# Side chains at the interface of a minibinder and a STAS/SEC14 domain protein

The starting design was a helical minibinder of 70 residues that lay with its third helix against the target, a STAS/SEC14 domain-containing protein from Colwelliaceae. Binding was never measured; every structure and outcome described here was computed.

Target sequence: MKHRLSFGQFNLLSNNIVEVVVDEGIVMDLEMVDECHHFIQSRFCNNFAMLINKVNHYTYSYEAKLSVASYAHLKAIAFVYYSKEAQQISNNLQALRAIDKWNCRVFSGLELGWQQAYNWLQSELQTVKIKVE

Starting binder sequence: SLRKATPAERAAYTALVREGAPGMTVGQLDALESFFERMADETDDPDDFIFYFDLYTNVRGYNKIAKKNQ

Co-folded model of the target and the binder:
Amino acid sequence: MKHRLSFGQFNLLSNNIVEVVVDEGIVMDLEMVDECHHFIQSRFCNNFAMLINKVNHYTYSYEAKLSVASYAHLKAIAFVYYSKEAQQISNNLQALRAIDKWNCRVFSGLELGWQQAYNWLQSELQTVKIKVE
Amino acid sequence: SLRKATPAERAAYTALVREGAPGMTVGQLDALESFFERMADETDDPDDFIFYFDLYTNVRGYNKIAKKNQ
């Protein structure tokens, strides 16, 4: 199920996994992060995971870099990149946010990485469910 | 399904299957990008959506490379 926000498309891939496709040329700012926050809160009340699809080129303001992916129930993040530039942006973001100890992985979408990312996110969410029992 | 493809889309899909995306032309990649996006948009089946959307973004990634090289 697709949902349109001001800066991108959010695809609900399963009950607990959302794919984010930010539009070409966007510079993510705090207002867009706030919009994303409200959407996520309205849709996910339990453990969830995000697939960040970087098929389109976009960047972040410094303030947005500090605020993205700050959700209590976010258990895993997969970054799927389609260019060296997107890979580098993701790596710089992860380095800046290293203190937050994200459970995250990067995958090349040109090398079948999207399916691997989706499967990895499912696995991470299933592991959490098994521990609760 | 290829039944929903135009002749140009079907020809591009055949080339994708036989030769892969890295060597395809912008015209072929445009046709595939449009077809896979349409198939992902039209399906109610979650497994079909995942299949077609993955192909869509993969082809779009290669299309950006091909356009950069023009």
């Amino acid at each position: 199920m697709k949902h349109r926000l001001s800066f991108g498309q959010f695809n609900l891939l399963s009950n607990n996994i959302v794919e984010v496709v930010v539009d070409e040329g966007i510079v993510m700012d705090l207002e867009m992060v706030d919009e994303c926050h409200h959407f996520i809160q309205s849709r996910f009340c339990n453990n969830f995971a995000m697939l960040i699809n970087k098929v389109n080129h976009y960047t972040y303001s410094y303030e947005a870099k500090l605020s993205v992916a700050s959700y209590a129930h976010l258990k895993a993040i997969a970054f799927v990149y389609y260019s060296k530039e997107a890979q580098q942006i993701s790596n710089n973001l992860q380095a800046l946010r290293a203190i937050d100890k994200w459970n995250c992985r990067v995958f090349s979408g040109l090398e079948l990485g999207w399916q691997q990312a989706y499967n990895w996110l499912q696995s991470e969410l299933q592991t959490v469910k098994i521990k609760v029992e | 399904s290829l039944r929903k493809a135009t002749p140009a889309e079907r020809a591009a899909y055949t080339a994708l299957v036989r030769e892969g995306a890295p060597g395809m032309t912008v015209g072929q990649l445009d046709a595939l990008e449009s077809f896979f996006e349409r198939m992902a948009d039209e399906t109610d089946d979650p497994d079909d959506f995942i299949f077609y959307f993955d192909l869509y973004t993969n082809v779009r990634g290669y299309n950006k490379i091909a356009k950069k090289n023009q």

At one end of helix 3, binder Phe49 rested on target Lys2, Asn11 and Leu13, and binder Ile50 on target Trp114 and Tyr118. In the middle, binder Phe53 covered target Glu19 and Val21, binder Asp54 lay against target Trp114, and binder Thr57 met target Val55 and Tyr82. Farther along, binder Asn58 and Tyr62 hydrogen-bonded to the backbone of a target loop, at Gly109 and Leu110 respectively, while binder Arg60 reached target Val55 and Asn56. Salt bridges joined binder Asp41, Lys64 and Lys68 to target Lys2, Glu24 and Glu85, in that order.

## The two ends of helix 3

Trial 1 combined p.Arg60Leu with p.Lys64Glu, and predicted affinity fell relative to the starting design. Binder Arg60 had leaned on target Val55 and hydrogen-bonded to Asn56, while binder Lys64 had paired with target Glu24 and bonded to the backbone of Val55. The variant could not be placed reliably, so its contacts were unknown. A carboxylate facing target Glu24 would turn attraction into repulsion, a plausible cause that this pair of mutations did not isolate.

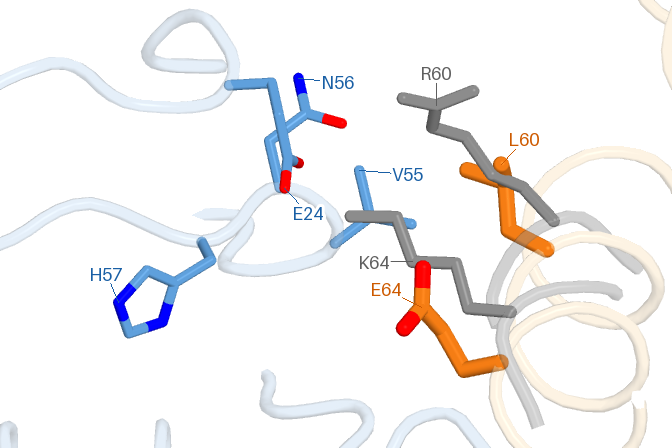
Mutations p.Arg60Leu and p.Lys64Glu are overlaid on the earlier pose, with old side chains in gray, new ones in orange, and target Glu24, Val55, Asn56 and His57 in blue. Dashes in these pictures mark polar contacts in a single prediction; the discussion ignores those that don't recur across predictions.

Trial 2 made p.Ile50Met alone and was predicted to impair binding. Binder Ile50 had nestled against the rings of target Trp114 and Tyr118; with methionine, no dependable arrangement emerged. Both side chains are hydrophobic, so this aromatic patch may prefer the compact, branched shape of isoleucine to a longer, flexible chain. The starting design remained the running best.

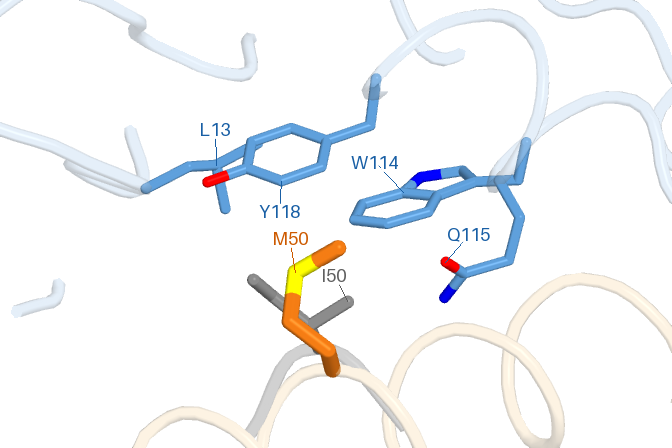
Mutation p.Ile50Met is overlaid on the earlier pose beside target Leu13, Trp114, Gln115 and Tyr118.

## The centre, around target Glu19 and Trp114

Trial 3 introduced p.Phe53Arg and p.Asp54Asn, and the modelled interface improved greatly. Binder Phe53 had set a nonpolar ring over target Glu19 and Val21, whereas arginine formed a salt bridge with Glu19 and lay against target Trp114. Binder Asn54 kept the aspartate's contact with Trp114, reached target Gln115 and hydrogen-bonded to its backbone.

Nearby, binder Thr57 traded target Val55 for Trp114 and gained a hydrogen bond to target Asn53, and binder Glu37 paired with target Lys2. Binder Phe49 left target Asn11, and binder Lys64 lost its backbone bond to target Val55. Giving an acidic target residue a countercharge probably helped, as may an amide that can donate hydrogen bonds, but their shares could not be separated. Both mutations were carried forward.

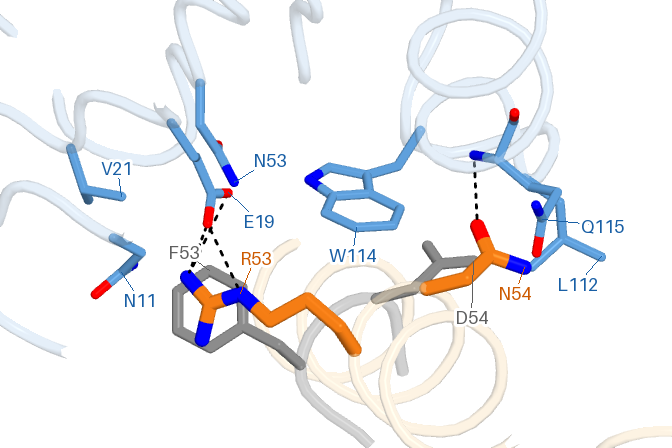
Mutations p.Phe53Arg and p.Asp54Asn are shown with target Glu19, Val21, Asn53, Trp114 and Gln115.

Trial 4, p.Asp41Glu with p.Thr57Ser, was inferior to the new running best by the score. Binder residue 41 kept its salt bridge to target Lys2. Binder Thr57 had hydrogen-bonded to target Asn53 and Tyr82 while fitting against Tyr82 and Trp114. Serine touched and bonded to Trp114 and used its backbone to bond to Tyr82, but lost the Asn53 bond and the packing on Tyr82. Those losses may have outweighed the gains, which included contact between binder Ile50 and target Gln115.

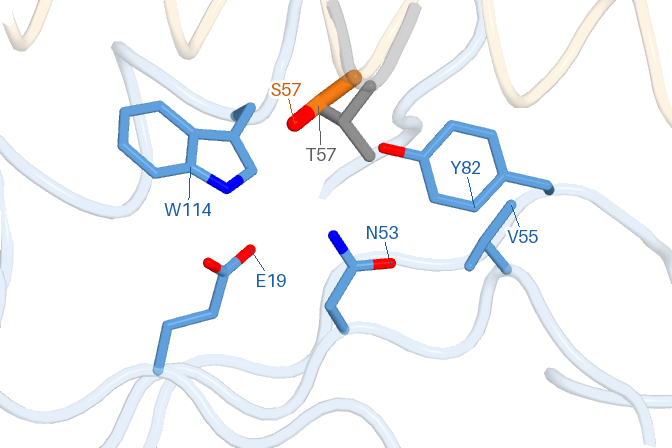
Mutation p.Thr57Ser is shown among target Glu19, Asn53, Val55, Tyr82 and Trp114.

## Beside target Tyr82 and Leu110

Trial 5 paired p.Asn58Ile with p.Gly61Met and was predicted to destabilize the complex severely. Binder Asn58 had bonded to the backbone of target Gly109 and Leu110 and rested on Leu112, while binder Gly61 had only grazed target Val55, Tyr82 and Leu110. The variant's position on the target was uncertain. A branched side chain beside the loop, or a long one where glycine had none, may have crowded the surfaces apart.

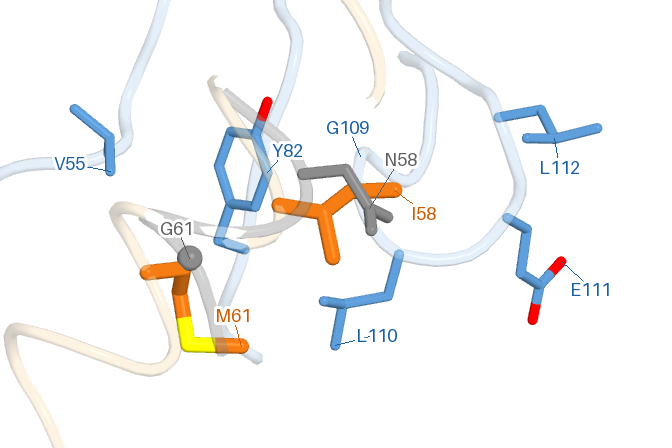
Mutations p.Asn58Ile and p.Gly61Met are shown near target Val55, Tyr82, Gly109, Leu110 and Leu112.

Trial 6 brought in p.Thr57Trp and p.Gly61Leu, and predicted affinity fell steeply. Again no trustworthy pose was found. Tryptophan is far bulkier than the threonine that had fitted among target Asn53, Tyr82 and Trp114, and leucine added volume where binder Gly61 already skimmed the target. Crowding was a reasonable inference, though either mutation could have caused it.

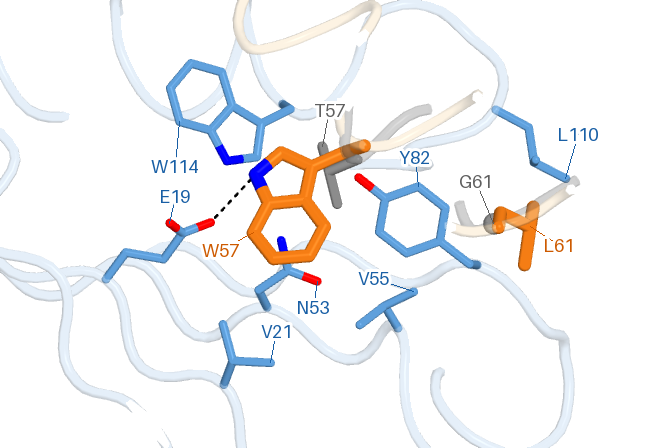
Mutations p.Thr57Trp and p.Gly61Leu are shown with target Asn53, Val55, Tyr82, Leu110 and Trp114.

## The flanks, at target Lys2, Tyr118 and Val55

In trial 7, p.Asp41Val accompanied p.Ile50Met, and the modelled interface deteriorated sharply. Valine could not supply the charge that binder Asp41 had offered target Lys2, and methionine again replaced the isoleucine lying on target Trp114 and Tyr118. The new contacts could not be assigned with confidence. Since p.Ile50Met had been unfavorable alone, the cost of the valine remained unclear.

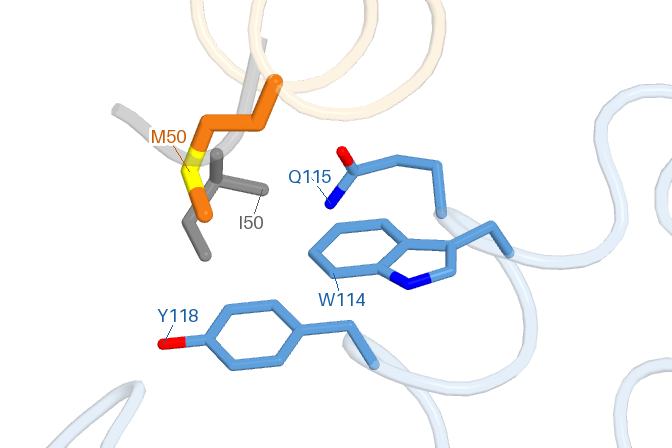
Mutation p.Ile50Met is shown beside target Trp114, Gln115 and Tyr118.

Trial 8 made p.Arg60Leu alone and was predicted to improve binding. In the running best, binder Arg60 lay on target Val55 without its original hydrogen bond to Asn56. Leucine kept the Val55 contact, and binder Arg18 on helix 1 came to rest on target Leu112. A nonpolar side chain probably suited the valine better than a long, charged one with no polar partner. The result also cast suspicion on p.Lys64Glu in trial 1, although the background had differed. Leu60 joined the running best.

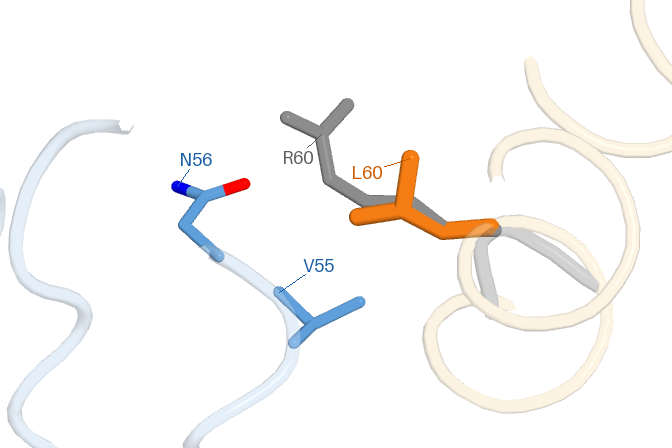
Mutation p.Arg60Leu is shown next to target Val55 and Asn56.

## From target Asn53 to the loop at Leu112

Trial 9 tested p.Thr57Ser by itself, and the variant was far inferior by the score. As in trial 4, serine bonded to target Trp114 and, through its backbone, to Tyr82, but gave up the bond to target Asn53 and the packing on Tyr82. Threonine differs from serine only by a methyl group, which likely both filled space and helped orient the hydroxyl.

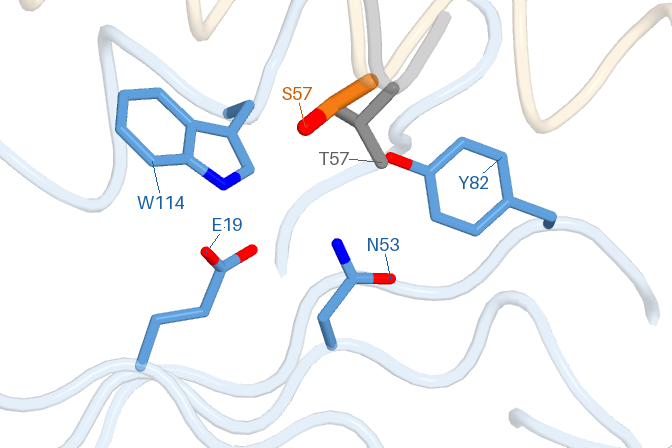
Mutation p.Thr57Ser is shown with target Glu19, Asn53, Tyr82 and Trp114.

Trial 10 combined p.Thr57Asn with p.Tyr62Ile, and predicted affinity was essentially unchanged. Binder Asn57 retained the bond to target Asn53 and the contact with Trp114, but let go of Tyr82. Binder Tyr62 had lain on target Leu110 and bonded to its backbone, whereas isoleucine merely brushed it. Binder Asn58 exchanged its bonds to the target loop for packing on Leu110, and binder Asn54 gained contact with target Leu112 and a bond to the backbone of Trp114. Gains may have balanced losses. Neither mutation was kept.

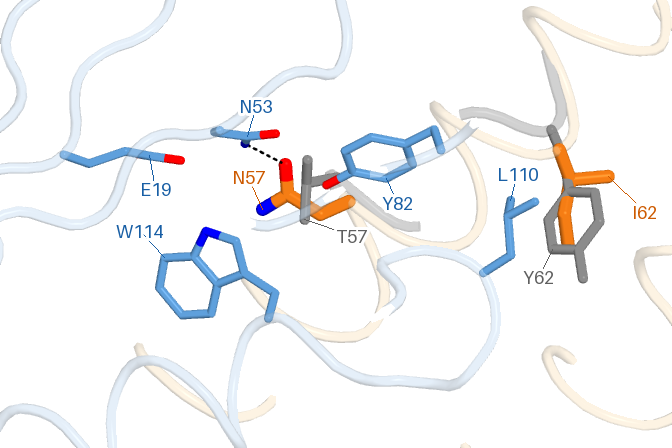
Mutations p.Thr57Asn and p.Tyr62Ile are shown with target Asn53, Tyr82, Leu110 and Trp114.

Trial 11 introduced p.Arg18Lys and p.Asn58Ala, which together were predicted to stabilize the complex. Both positions actually touched the target less. Binder Lys18 scarcely reached target Leu112, and binder Ala58 gave up the backbone bonds to target Gly109 and Leu110 and the close contact with Leu112. Binder Ile65 also left Leu110. However, binder Asn54 and Leu55 now settled on target Leu112. The smaller side chains may have let their neighbours approach, and alanine generally favors a helix more than asparagine does. Both mutations entered the running best, with the credit undivided.

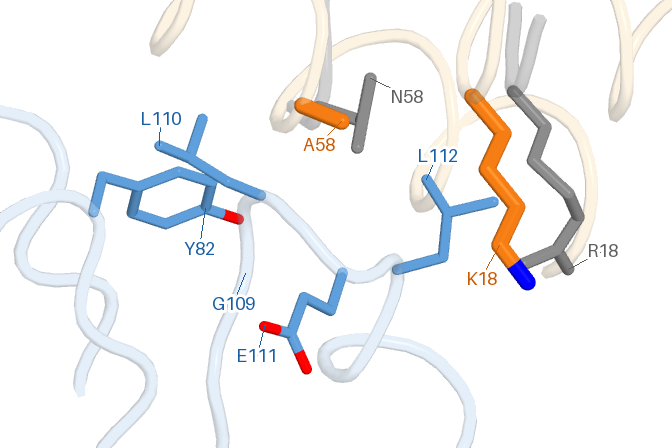
Mutations p.Arg18Lys and p.Asn58Ala are shown near target Tyr82 and Gly109 through Leu112.

Trial 12 joined p.Ser34Asp to p.Thr57Ser and was predicted to impair binding strongly. Binder residue 34, on helix 2, had no lasting contact with the target in either form. Binder Ser57 once more bonded to target Trp114 while losing the Asn53 bond and the Tyr82 packing. A salt bridge from binder Glu37 to target Lys2 and contact between binder Ile65 and target Leu110 evidently did not compensate.

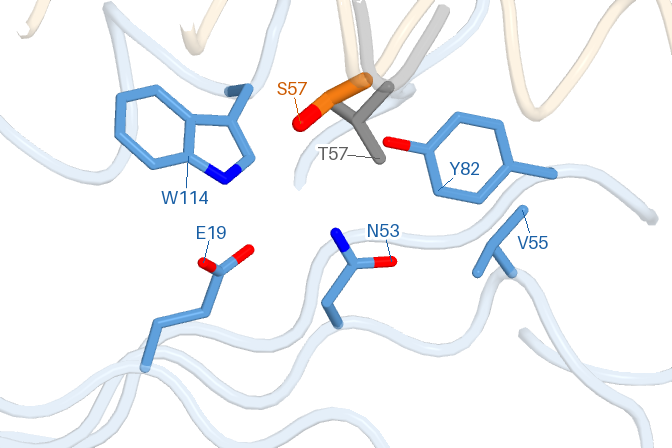
Mutation p.Thr57Ser is shown amid target Glu19, Asn53, Val55, Tyr82 and Trp114.

## Across the site, from target Gln115 to Val55

With p.Asn54Ser and p.Asn69Tyr in trial 13, the modelled interface deteriorated. Binder residue 69 made no consistent contact before or after. Binder Ser54 still touched target Trp114 and Gln115, but lacked the asparagine's hydrogen bonds to their backbone. Both it and binder Leu55 lost target Leu112, although binder Ile65 gained target Leu110. Serine was probably too short to do the amide's work.

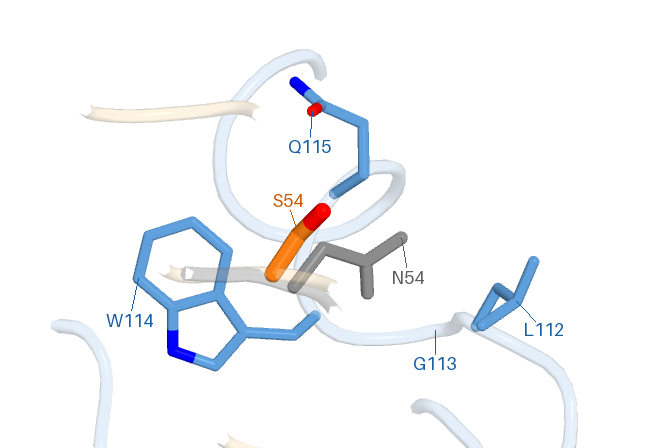
Mutation p.Asn54Ser is shown against target Leu112, Gly113, Trp114 and Gln115.

Trial 14, p.Thr57Asn with p.Leu60Gln, was markedly inferior by the score. Binder Asn57 kept the threonine's contacts except the hydrogen bond to target Tyr82, and binder Gln60 still lay on target Val55. Binder Asn54 gained a bond to target Gln115 but stopped packing against Trp114; binder Leu55 left target Leu112, and binder Ile65 met target Leu110. Because Asn57 had been tolerated in trial 10, a polar amide against the valine was a plausible culprit, though the background had changed too.

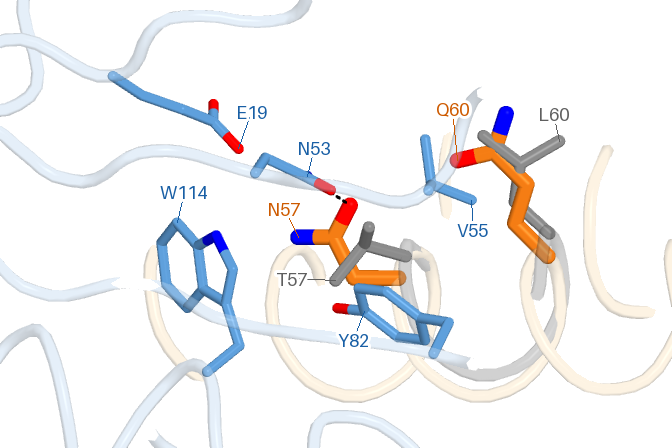
Mutations p.Thr57Asn and p.Leu60Gln are shown with target Asn53, Val55, Tyr82 and Trp114.

Trial 15 made p.Asn54Ile and p.Lys64Arg, and predicted affinity fell a long way. Binder Ile54 touched target Trp114 and Gln115 but lost the backbone bonds and the Leu112 contact. Binder Lys64 had paired with target Glu24 and bonded to Asn56; arginine instead bonded to the backbone of target Val55 and lay on Tyr82 and Leu110. The whole binder shifted: its Phe49 reached target Met1 and Asn11, its Ile50 traded target Trp114 for Leu13, and its Thr57 lost the bond to target Asn53. Either mutation may have removed a polar anchor that held the helix in register.

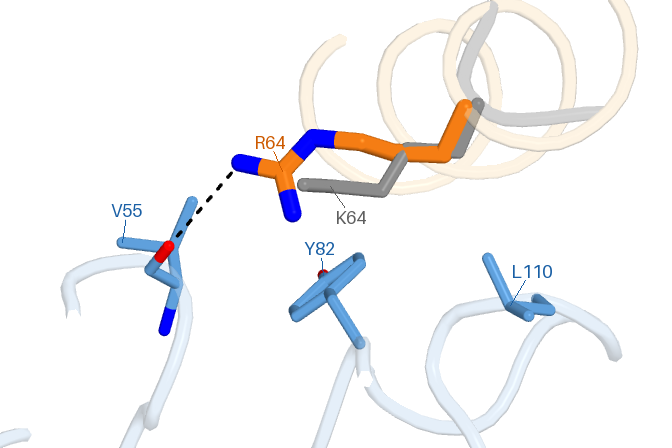
Mutation p.Lys64Arg is shown near target Val55, Tyr82 and Leu110, with the old binder overlaid on the new pose.

Trial 16 applied p.Thr57Ser alone to the running best and was predicted to destabilize the complex greatly. Binder Ser57 touched target Trp114 and bonded through its backbone to Tyr82, but again lacked the Asn53 bond and the Tyr82 packing. Binder Lys64 stopped resting on target Asn56, while binder Ile65 gained target Leu110. The preference for threonine over serine had survived the changes around it.

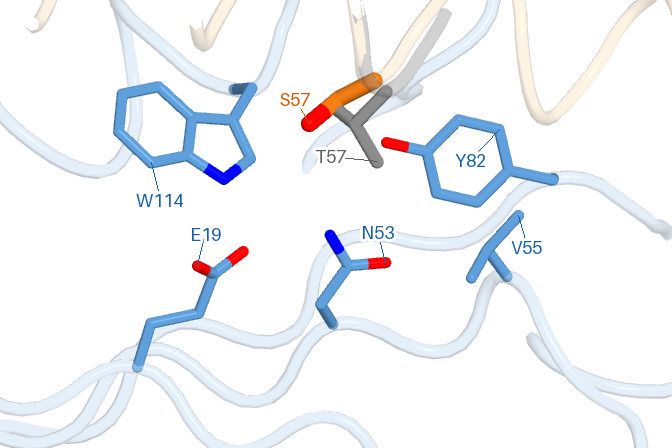
Mutation p.Thr57Ser is shown beside target Glu19, Asn53, Tyr82 and Trp114.

## Target Leu110 and Glu19

Trial 17 paired p.Phe51Met with p.Tyr62Phe, and the modelled interface deteriorated substantially. Binder residue 51 only skirted target Gln115 in either form. Binder Phe62 stayed on target Leu110 but, having no hydroxyl, lost the bond to its backbone. That bond had also vanished in trial 10 without a net penalty, so the contacts did not fully explain this result.

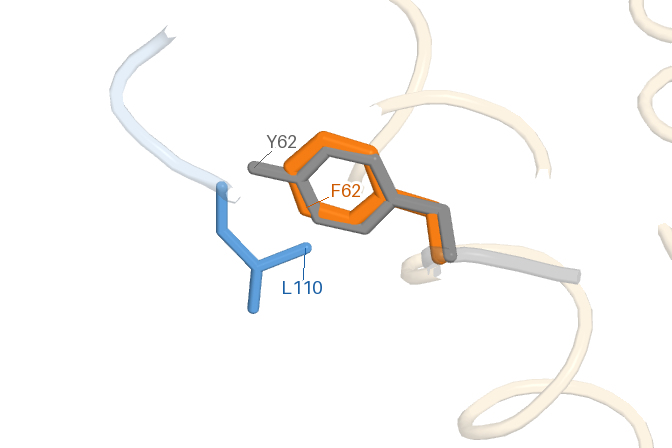
Mutation p.Tyr62Phe is shown against target Leu110.

Trial 18 combined p.Arg53Asn with p.Tyr62Phe and was predicted to impair binding severely. Asparagine at binder position 53 still touched target Trp114 but could not form the salt bridge with target Glu19, and binder Phe62 again lost the bond to target Leu110. Leaving the glutamate without its countercharge was a likely cost, but neither mutation was tested alone.

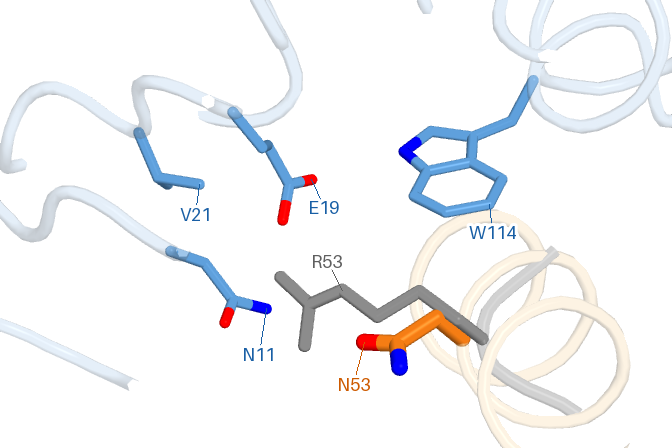
Mutation p.Arg53Asn is shown with target Asn11, Glu19, Val21 and Trp114.

## The interface as a whole

The overall best design came from trial 11 and carried p.Arg18Lys, p.Phe53Arg, p.Asp54Asn, p.Asn58Ala and p.Arg60Leu. It was far superior to the start by the score, and its interface was predicted with confidence.

Final binder sequence: SLRKATPAERAAYTALVKEGAPGMTVGQLDALESFFERMADETDDPDDFIFYRNLYTAVLGYNKIAKKNQ

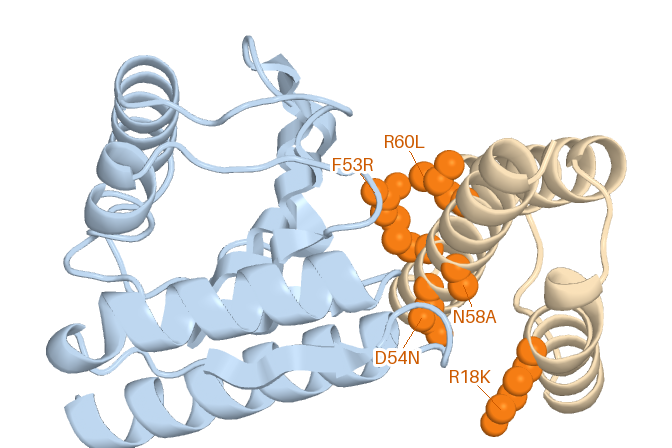
The final complex is shown with the target in pale blue, the binder in pale orange, and side chains that differ from the start as orange spheres.

The predictions favored a binder helix with well-matched polar groups at its centre: Arg53 to pair with target Glu19, Asn54 to bond to the backbone of target Trp114 and Gln115, and Thr57 to bond to target Asn53 and Tyr82. Each also lay against target Trp114. Around them, the preferred side chains were hydrophobic, with binder Phe49 on target Leu13, binder Ile50 on target Trp114 and Tyr118, binder Leu55 on target Leu112, and binder Leu60 on target Val55. Binder Tyr62 on target Leu110 and binder Lys64 opposite target Glu24 held the far end, while binder positions 58 and 61 were small.

The clearest things to avoid in the binder, by these predictions, were serine at 57 and methionine at 50, each unfavorable alone. Paired mutations also argued, less directly, against bulk at 57, 58 or 61, loss of the positive charge at 53 or the amide at 54, glutamine at 60, phenylalanine at 62, and glutamate or arginine in place of Lys64.